The target is a nuclear transport factor 2 family protein from Enterobacteriaceae.

Target sequence: MEGALAGVVERYLTMWAGGNSGVVPGLYHPAATLYAPGHCICTGEQDIGAQLSGYRASFADSETQLHHLIVRKDPHEPIRLSLRWSLLTWHDGYGKFGAPTRKPISITGISQLELRDGLIFREYLGIDELAIWSQIVN

Starting minibinder sequence: SELTLPFPDDVLPAAANGGGNGREAARLHIQLVAALLRLYERLEEDDEEADEALIEEIRELAAKFDEETRREAERVIREFRRRKRER

The predicted pose of the binder on its target:
């Protein structure tokens, strides 16, 4: 369907810009798997949403900058994407990184996505949590 | 097939609404990315009128950004046209 790839990417980038906690409806396939930092493997839209809300709740609403996108589409293969993105935000909420310190935080993310039926079916998420903690404690 | 979109690491589109509204600048950038992806999806379609309409939309969006972003948008358009001819 025309626009399905564009829609997923648009919603994915918008998801990181918001500081809202909770489930991101209609972005992940019901049977999706997320491989997140700390050897976290989350399955299904609800569990994935809960995991991602830990990051999103920690930080103020901000702007997602897309630095690089690669899309690979081969016959009879899932569409695959690689994204490098960043956020310039603040440690304004309770989430994965403890009580808010109001410090400015720069986050870089690397995401590999595999789509099924126009939805994210598999994601490998790379976020340097040590760099986030370093910015909080310094 | 493959699409690659490199953007400058430290600059969101500086020309998009200047210092007025960072949220609008981010929305415009995402709209441009989405339009480029829709063009990529059209490589398998046979509707030249729809292709050209989308290209004009991309150019209108890109005109709101810096020269590097505009250049990247034009590179994507050139690659699209090349691939269409070779189909």
């Amino acid at each position: 369907m025309e626009g399905a790839l564009a829609g997923v990417v648009e919603r994915y980038l918008t998801m990181w810009a918001g500081g809202n906690s909770g489930v991101v409806p209609g972005l992940y396939h019901p049977a999706a798997t997320l491989y997140a930092p700390g050897h976290c493997i989350c399955t299904g839209e609800q569990d994935i949403g809960a995991q991602l809300s830990g990051y999103r709740a920690s930080f103020a609403d901000s702007e997602t900058q897309l630095h690089h996108l690669i899309v690979r589409k081969d016959p009879h293969e899932p569409i695959r994407l690689s994204l490098r993105w960043s956020l310039l935000t603040w440690h304004d909420g309770y989430g994965k990184f403890g009580a808010p310190t109001r410090k400015p935080i720069s986050i870089t993310g690397i995401s590999q996505l595999e789509l099924r039926d126009g939805l994210i079916f598999r994601e490998y998420l790379g976020i340097d949590e040590l760099a986030i903690w370093s910015q909080i404690v310094n | 097939s493959e699409l690659t979109l490199p953007f400058p690491d430290d600059v969101l589109p500086a020309a998009a609404n200047g210092g007025g509204n960072g949220r609008e600048a981010a929305r415009l950038h995402i709209q441009l990315v989405a339009a480029l992806l829709r063009l990529y999806e059209r490589l398998e379609e046979d509707d030249e009128e729809a292709d050209e309409a989308l290209i004009e939309e991309i150019r209108e969006l890109a005109a709101k950004f810096d020269e590097e972003t505009r250049r990247e948008a034009e590179r994507v358009i050139r690659e699209f046209r090349r691939r269409k001819r070779e189909r």

All structures and binding effects here are computational predictions, with no experimental measurements behind them.

## Mutant 1

Q: What happens when the binder's loop residue Asp9 changes to Glu?

A: Predicted binding is about the same. Both acids form a salt bridge with target Arg84. A backbone hydrogen bond to target His67 is lost, while binder Arg27 gains a salt bridge with target Glu63. The starting design remains the current lead.

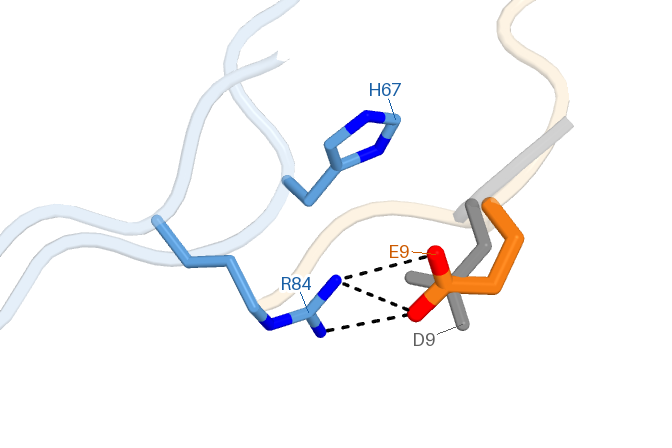
Asp9 to Glu beside target His67 and Arg84, with the old side chain gray, the new one orange and target residues blue. The close-ups each come from a single predicted structure, whose polar contacts are dashed; some don't hold up in repeat predictions, and the text doesn't count them.

## Mutant 2

Q: How does changing Tyr40 to Phe, in the binder's first helix, affect binding?

A: The mutant is predicted to bind about as well, so Tyr stays. Tyr40 rests against target Leu5, Val71 and Lys73, and Phe keeps the contacts with Leu5 and Lys73. The hydroxyl appears dispensable as long as the ring remains.

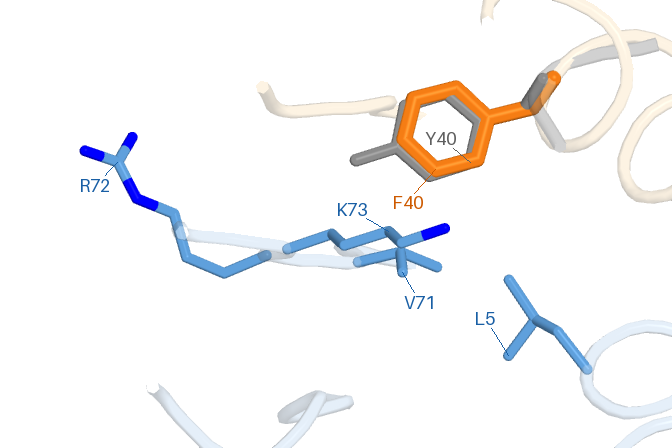
Tyr40 to Phe, with target Leu5, Val71, Arg72 and Lys73.

## Mutant 3

Q: What follows from changing the binder's next helix residue, Glu41, to Pro?

A: This is predicted to weaken binding greatly, and Glu stays. Glu41 hydrogen-bonds to the backbone of target Gly3, Ala4 and Leu5, probably capping the start of a target helix, where free NH groups suit a carboxylate. Pro loses these bonds and lies against target Glu2 instead. It may also strain the binder's own helix.

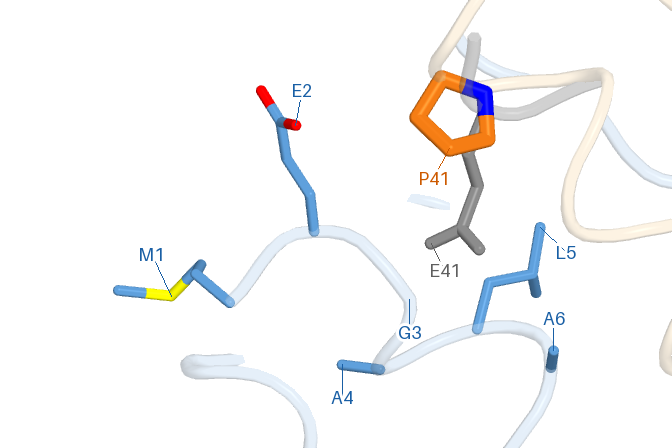
Glu41 to Pro, with target residues Met1 through Ala6.

## Mutant 4

Q: What does changing Ala34 to Val do in the same binder helix?

A: The mutant is predicted to bind better and becomes the current lead. Ala34 only grazes target Ala6 and Glu10, whereas Val packs against Glu10. Its two extra methyl groups probably fill spare room beside the target helix. The gain comes despite a lost salt bridge between binder Glu44 and target Lys73.

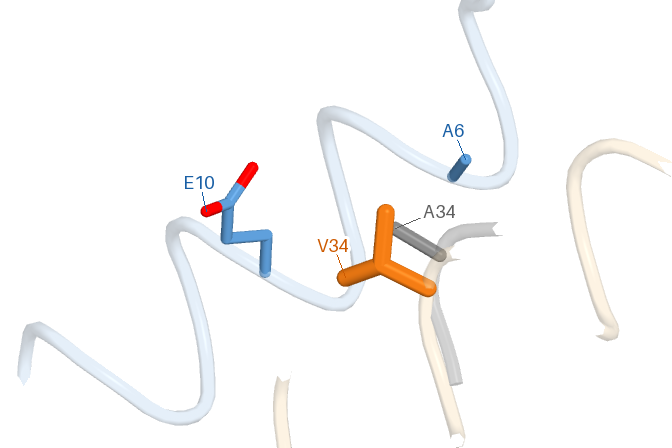
Ala34 to Val, with target Ala6 and Glu10.

## Mutant 5

Q: How does the binder fare with Tyr40 changed to Glu?

A: It is predicted to bind worse, so the change is dropped. Glu gives up the ring's packing against target Leu5, Val71 and Lys73, and only brushes Lys73 despite their opposite charges. Since Phe is tolerated here, the site seems to need a broad nonpolar surface.

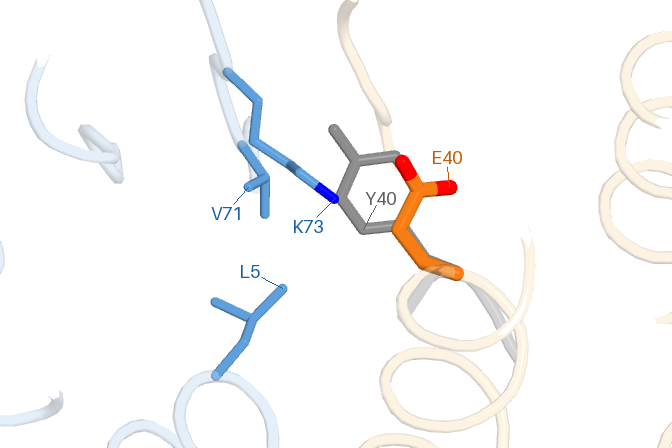
Tyr40 to Glu, with target Leu5, Val71 and Lys73.

## Mutant 6

Q: What is the effect of changing Arg23 to Tyr in the binder's first helix?

A: The change is predicted to weaken binding and is not kept. In the current lead, Arg23 hydrogen-bonds to the backbone of target Asp61 and lies along Glu63. Tyr makes only glancing contact with Glu63. A long, flexible, positive side chain probably suits this acidic patch better than a neutral ring.

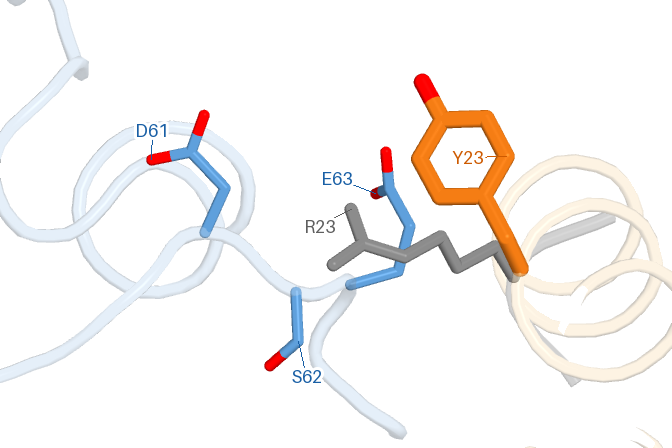
Arg23 to Tyr, with target Asp61, Ser62 and Glu63.

## Mutant 7

Q: What happens when Leu3, in the binder's first strand, changes to Lys?

A: The mutant is predicted to bind worse, and Leu stays. Leu3 pairs with target Val71 through backbone hydrogen bonding, but Lys finds no stable contact. The binder shifts, losing the backbone bonds from its Ser1 to target Lys73 and from its Leu5 to target Leu69. Its Glu2 also loses a salt bridge with target Arg72. Lys has the same backbone as Leu, so the nonpolar side chain probably helps seat the strand.

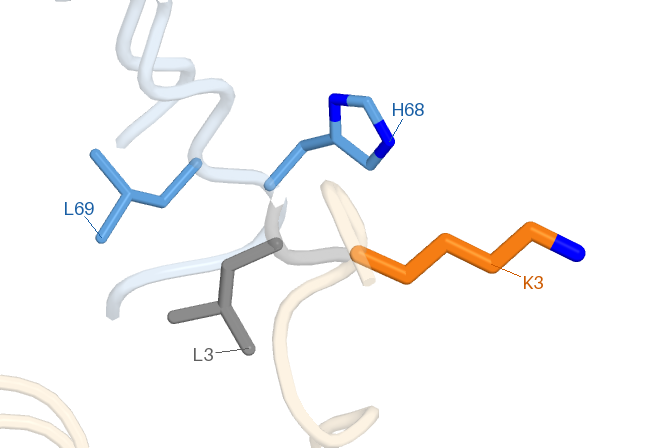
Leu3 to Lys, with the old binder overlaid on the new pose and target His68 and Leu69 shown.

## Mutant 8

Q: And if the binder's Leu3 changes to Asn?

A: This too is predicted to weaken binding, leaving the current lead in place. The binder shifts, and Asn sits against target Lys73 instead of pairing with Val71. Binder Ser1 and Glu2 lose their holds on target Lys73, Ile70 and Arg72, and new helix contacts do not appear to compensate. Both a charged and a neutral polar replacement unsettle the strand, which suggests a need for hydrophobicity.

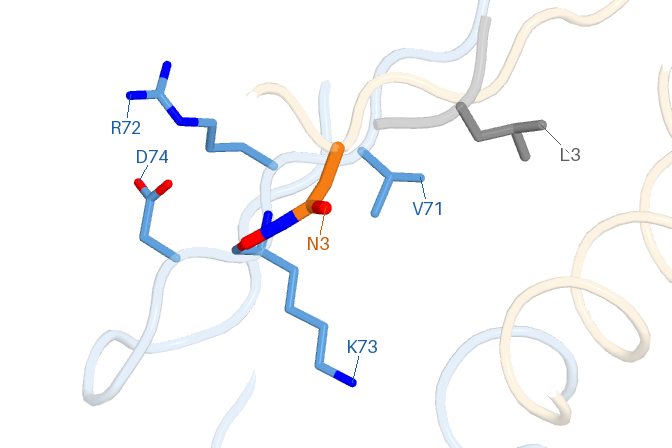
Leu3 to Asn, with the old binder overlaid on the new pose and target Val71, Arg72, Lys73 and Asp74 shown.

## Mutant 9

Q: What comes of changing Leu37 to Val in the binder's first helix?

A: The change is predicted to strengthen binding, and this mutant becomes the current lead. Leu37 touches target Leu5, Ala6, Val9 and Leu69, while Val retains only Leu5 and Ala6. However, binder Arg38 now packs against target Ala6, and binder Leu3 against target Val71. The shorter side chain may let its neighbors settle closer.

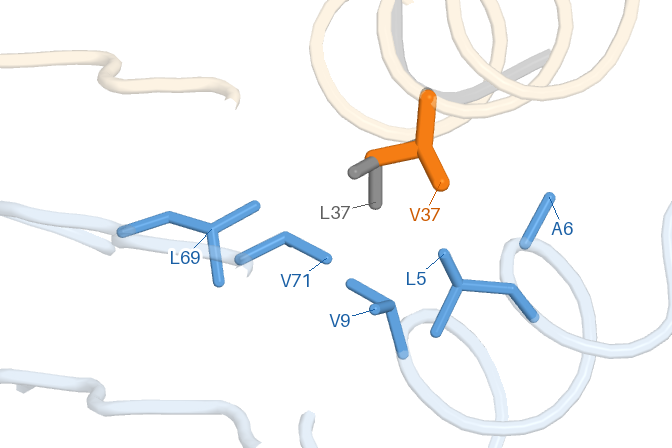
Leu37 to Val, with target Leu5, Ala6, Val9, Leu69 and Val71.

## Mutant 10

Q: How does the binder respond when its helix residue Arg42 changes to Phe?

A: Predicted binding hardly moves, and Arg is retained. Arg42 forms a salt bridge with target Glu2, whereas Phe has no lasting contact with the target. That ion pair seems to contribute little, perhaps because water competes for both charges.

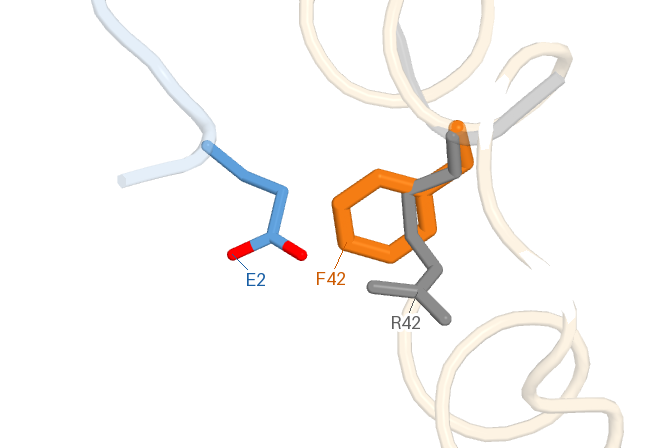
Arg42 to Phe, with target Glu2.

## Mutant 11

Q: What does changing Val11 to Gln do in the binder's loop?

A: It leaves predicted binding about the same and is not adopted. Val11 makes no consistent target contact, and Gln only skims target Gln65. Binder Arg27 loses its packing and salt bridge with target Glu63, at no evident net cost.

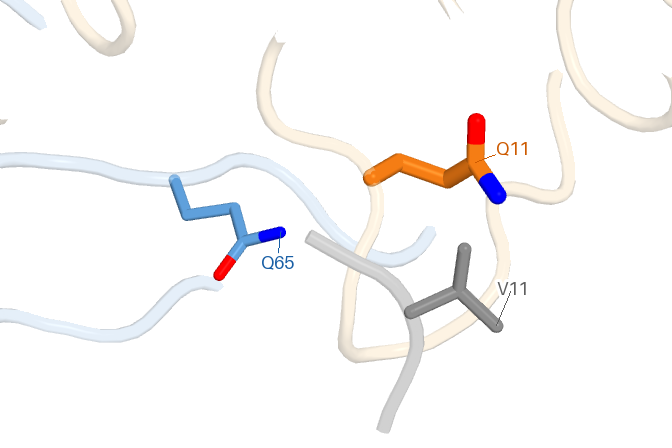
Val11 to Gln, with the old binder overlaid on the new pose and target Gln65 shown.

## Mutant 12

Q: What happens when Pro6 changes to Asn in the binder's first strand?

A: The mutant is predicted to bind better and takes over as the current lead. Pro6 sits loosely by target His67 and His68, while Asn packs against His68. Binder Phe7 trades packing on target His67 for Leu66, and binder His29 gains contact with target Gln65 and a hydrogen bond to the Leu66 backbone. Binder Arg23 and Arg27 no longer pack against target Glu63. Removing proline's ring constraint may help the strand fit its partner.

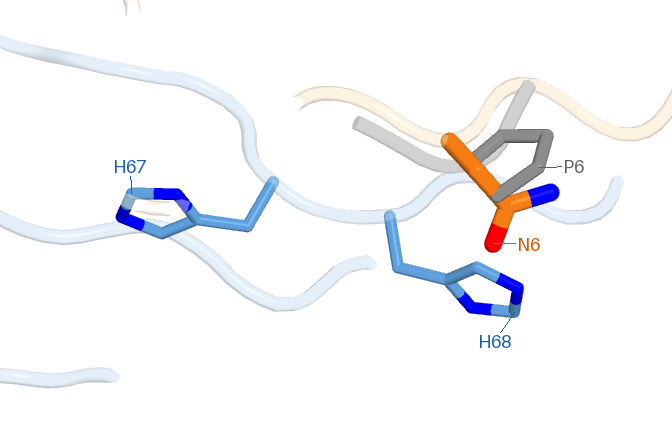
Pro6 to Asn, with target His67 and His68.

## Mutant 13

Q: What is the result of changing His29 to Phe in the binder's first helix?

A: The mutant is predicted to bind about equally well, and His stays. Both rings lie against target Gln65 and Leu66, but Phe cannot make the hydrogen bond to the Leu66 backbone. Ring packing may matter more here than that bond, which is therefore unlikely to explain the gain from Asn6 alone.

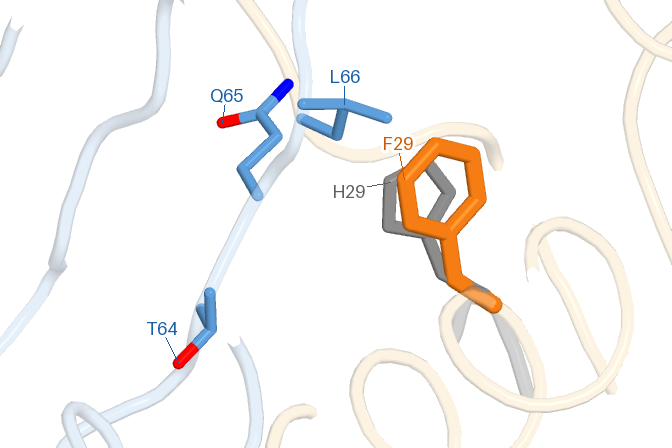
His29 to Phe, with target Thr64, Gln65 and Leu66.

## Mutant 14

Q: How does changing Ser1 to Glu, at the tip of the binder's strand, affect binding?

A: No real difference is predicted, so the current lead stands. Either residue pairs with target Lys73 through the backbone, and the added charge yields no new salt bridge. Neighboring binder Glu2 loses its salt bridge with target Arg72.

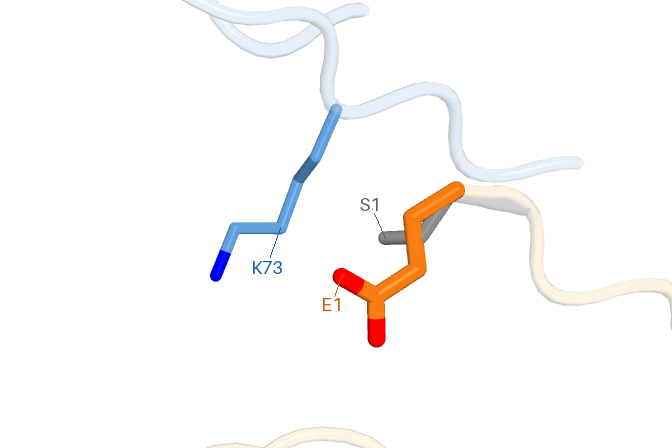
Ser1 to Glu, with target Lys73.

## Mutant 15

Q: What follows when the binder's loop residue Pro8 changes to Asp?

A: Predicted binding stays much the same, and Pro is kept. Both residues make only marginal contact with target His67. Binder Phe7 loses its packing against target Leu66, and binder Arg23 its salt bridge with target Asp61. The contacts do not explain why these losses have so little effect.

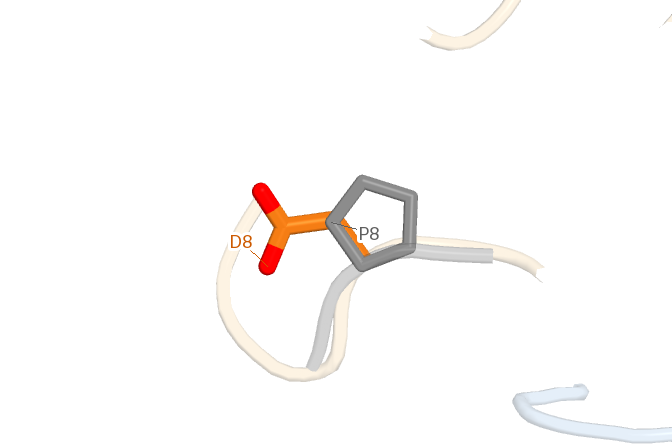
Pro8 to Asp, with no target residue near enough to be drawn.

## Mutant 16

Q: What happens when Val37 changes to Gly in the binder's first helix?

A: The mutant is predicted to bind far worse, so Val stays. Gly scarcely reaches target Leu5 and Ala6, which Val packs against, and binder Glu41 loses a hydrogen bond to the target Ala6 backbone. Gly probably leaves a cavity and loosens the helix. Taken with the Leu result, this points to a preference for a compact nonpolar side chain.

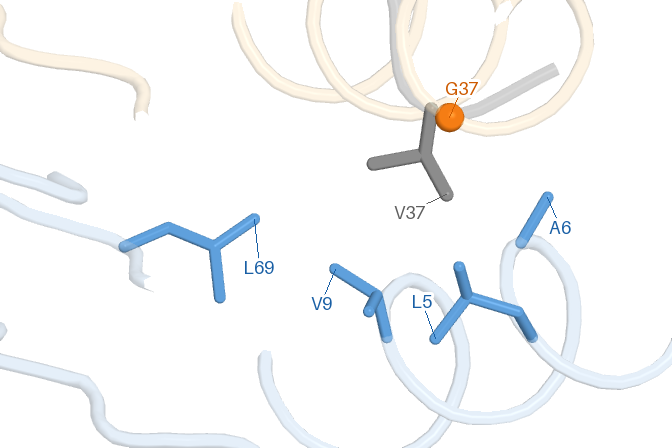
Val37 to Gly, with target Leu5, Ala6, Val9 and Leu69.

## Mutant 17

Q: What does changing Asp10 to Glu do in the binder's loop?

A: The change is predicted to leave binding about the same and is not carried forward. Asp10 just brushes target Gln65. The longer Glu also reaches His67, but engages neither firmly.

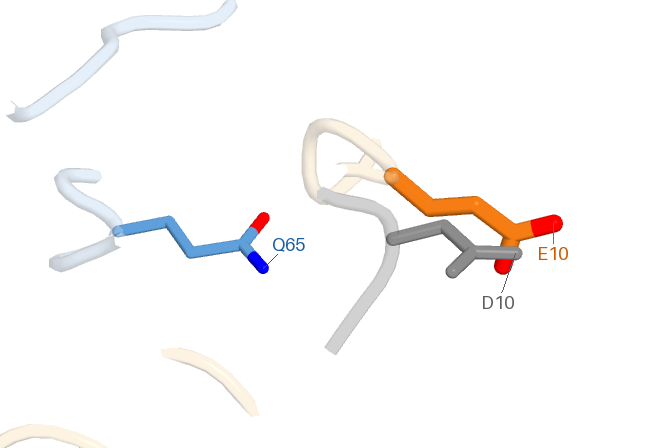
Asp10 to Glu, with target Gln65.

## The final design

The best design is mutant 12, which combines Ala34 to Val, Leu37 to Val and Pro6 to Asn. It is predicted to bind far better than the starting design, and its interface is modelled with confidence.

Final sequence: SELTLNFPDDVLPAAANGGGNGREAARLHIQLVVALVRLYERLEEDDEEADEALIEEIRELAAKFDEETRREAERVIREFRRRKRER

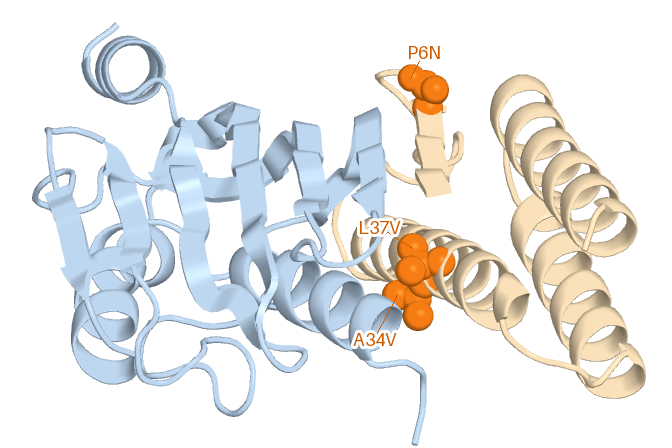
The final complex, with the target pale blue, the binder pale orange and the side chains that differ from the start as orange spheres.

## What this target wants

The predictions favor a binder strand whose residues 1, 3, 5 and 7 pair through the backbone with target Lys73, Val71, Leu69 and His67. They favor nonpolar Leu at binder position 3, and Asn over Pro at 6, beside target His68.

Along the binder helix, they favor Val at 34 against target Glu10, and Val at 37 against target Leu5 and Ala6. Position 40 does best with an aromatic ring, and Glu41 appears central through its bonds to the backbone at the start of the target helix. Arg suits position 23, near target Asp61 and Glu63, while either His or Phe serves at 29.

Binder positions 1, 8 to 11 and 42 tolerate the changes tried, without predicted gain. The predictions argue against Lys or Asn at 3, Tyr at 23 and Glu at 40, and most strongly against Gly at 37 and Pro at 41.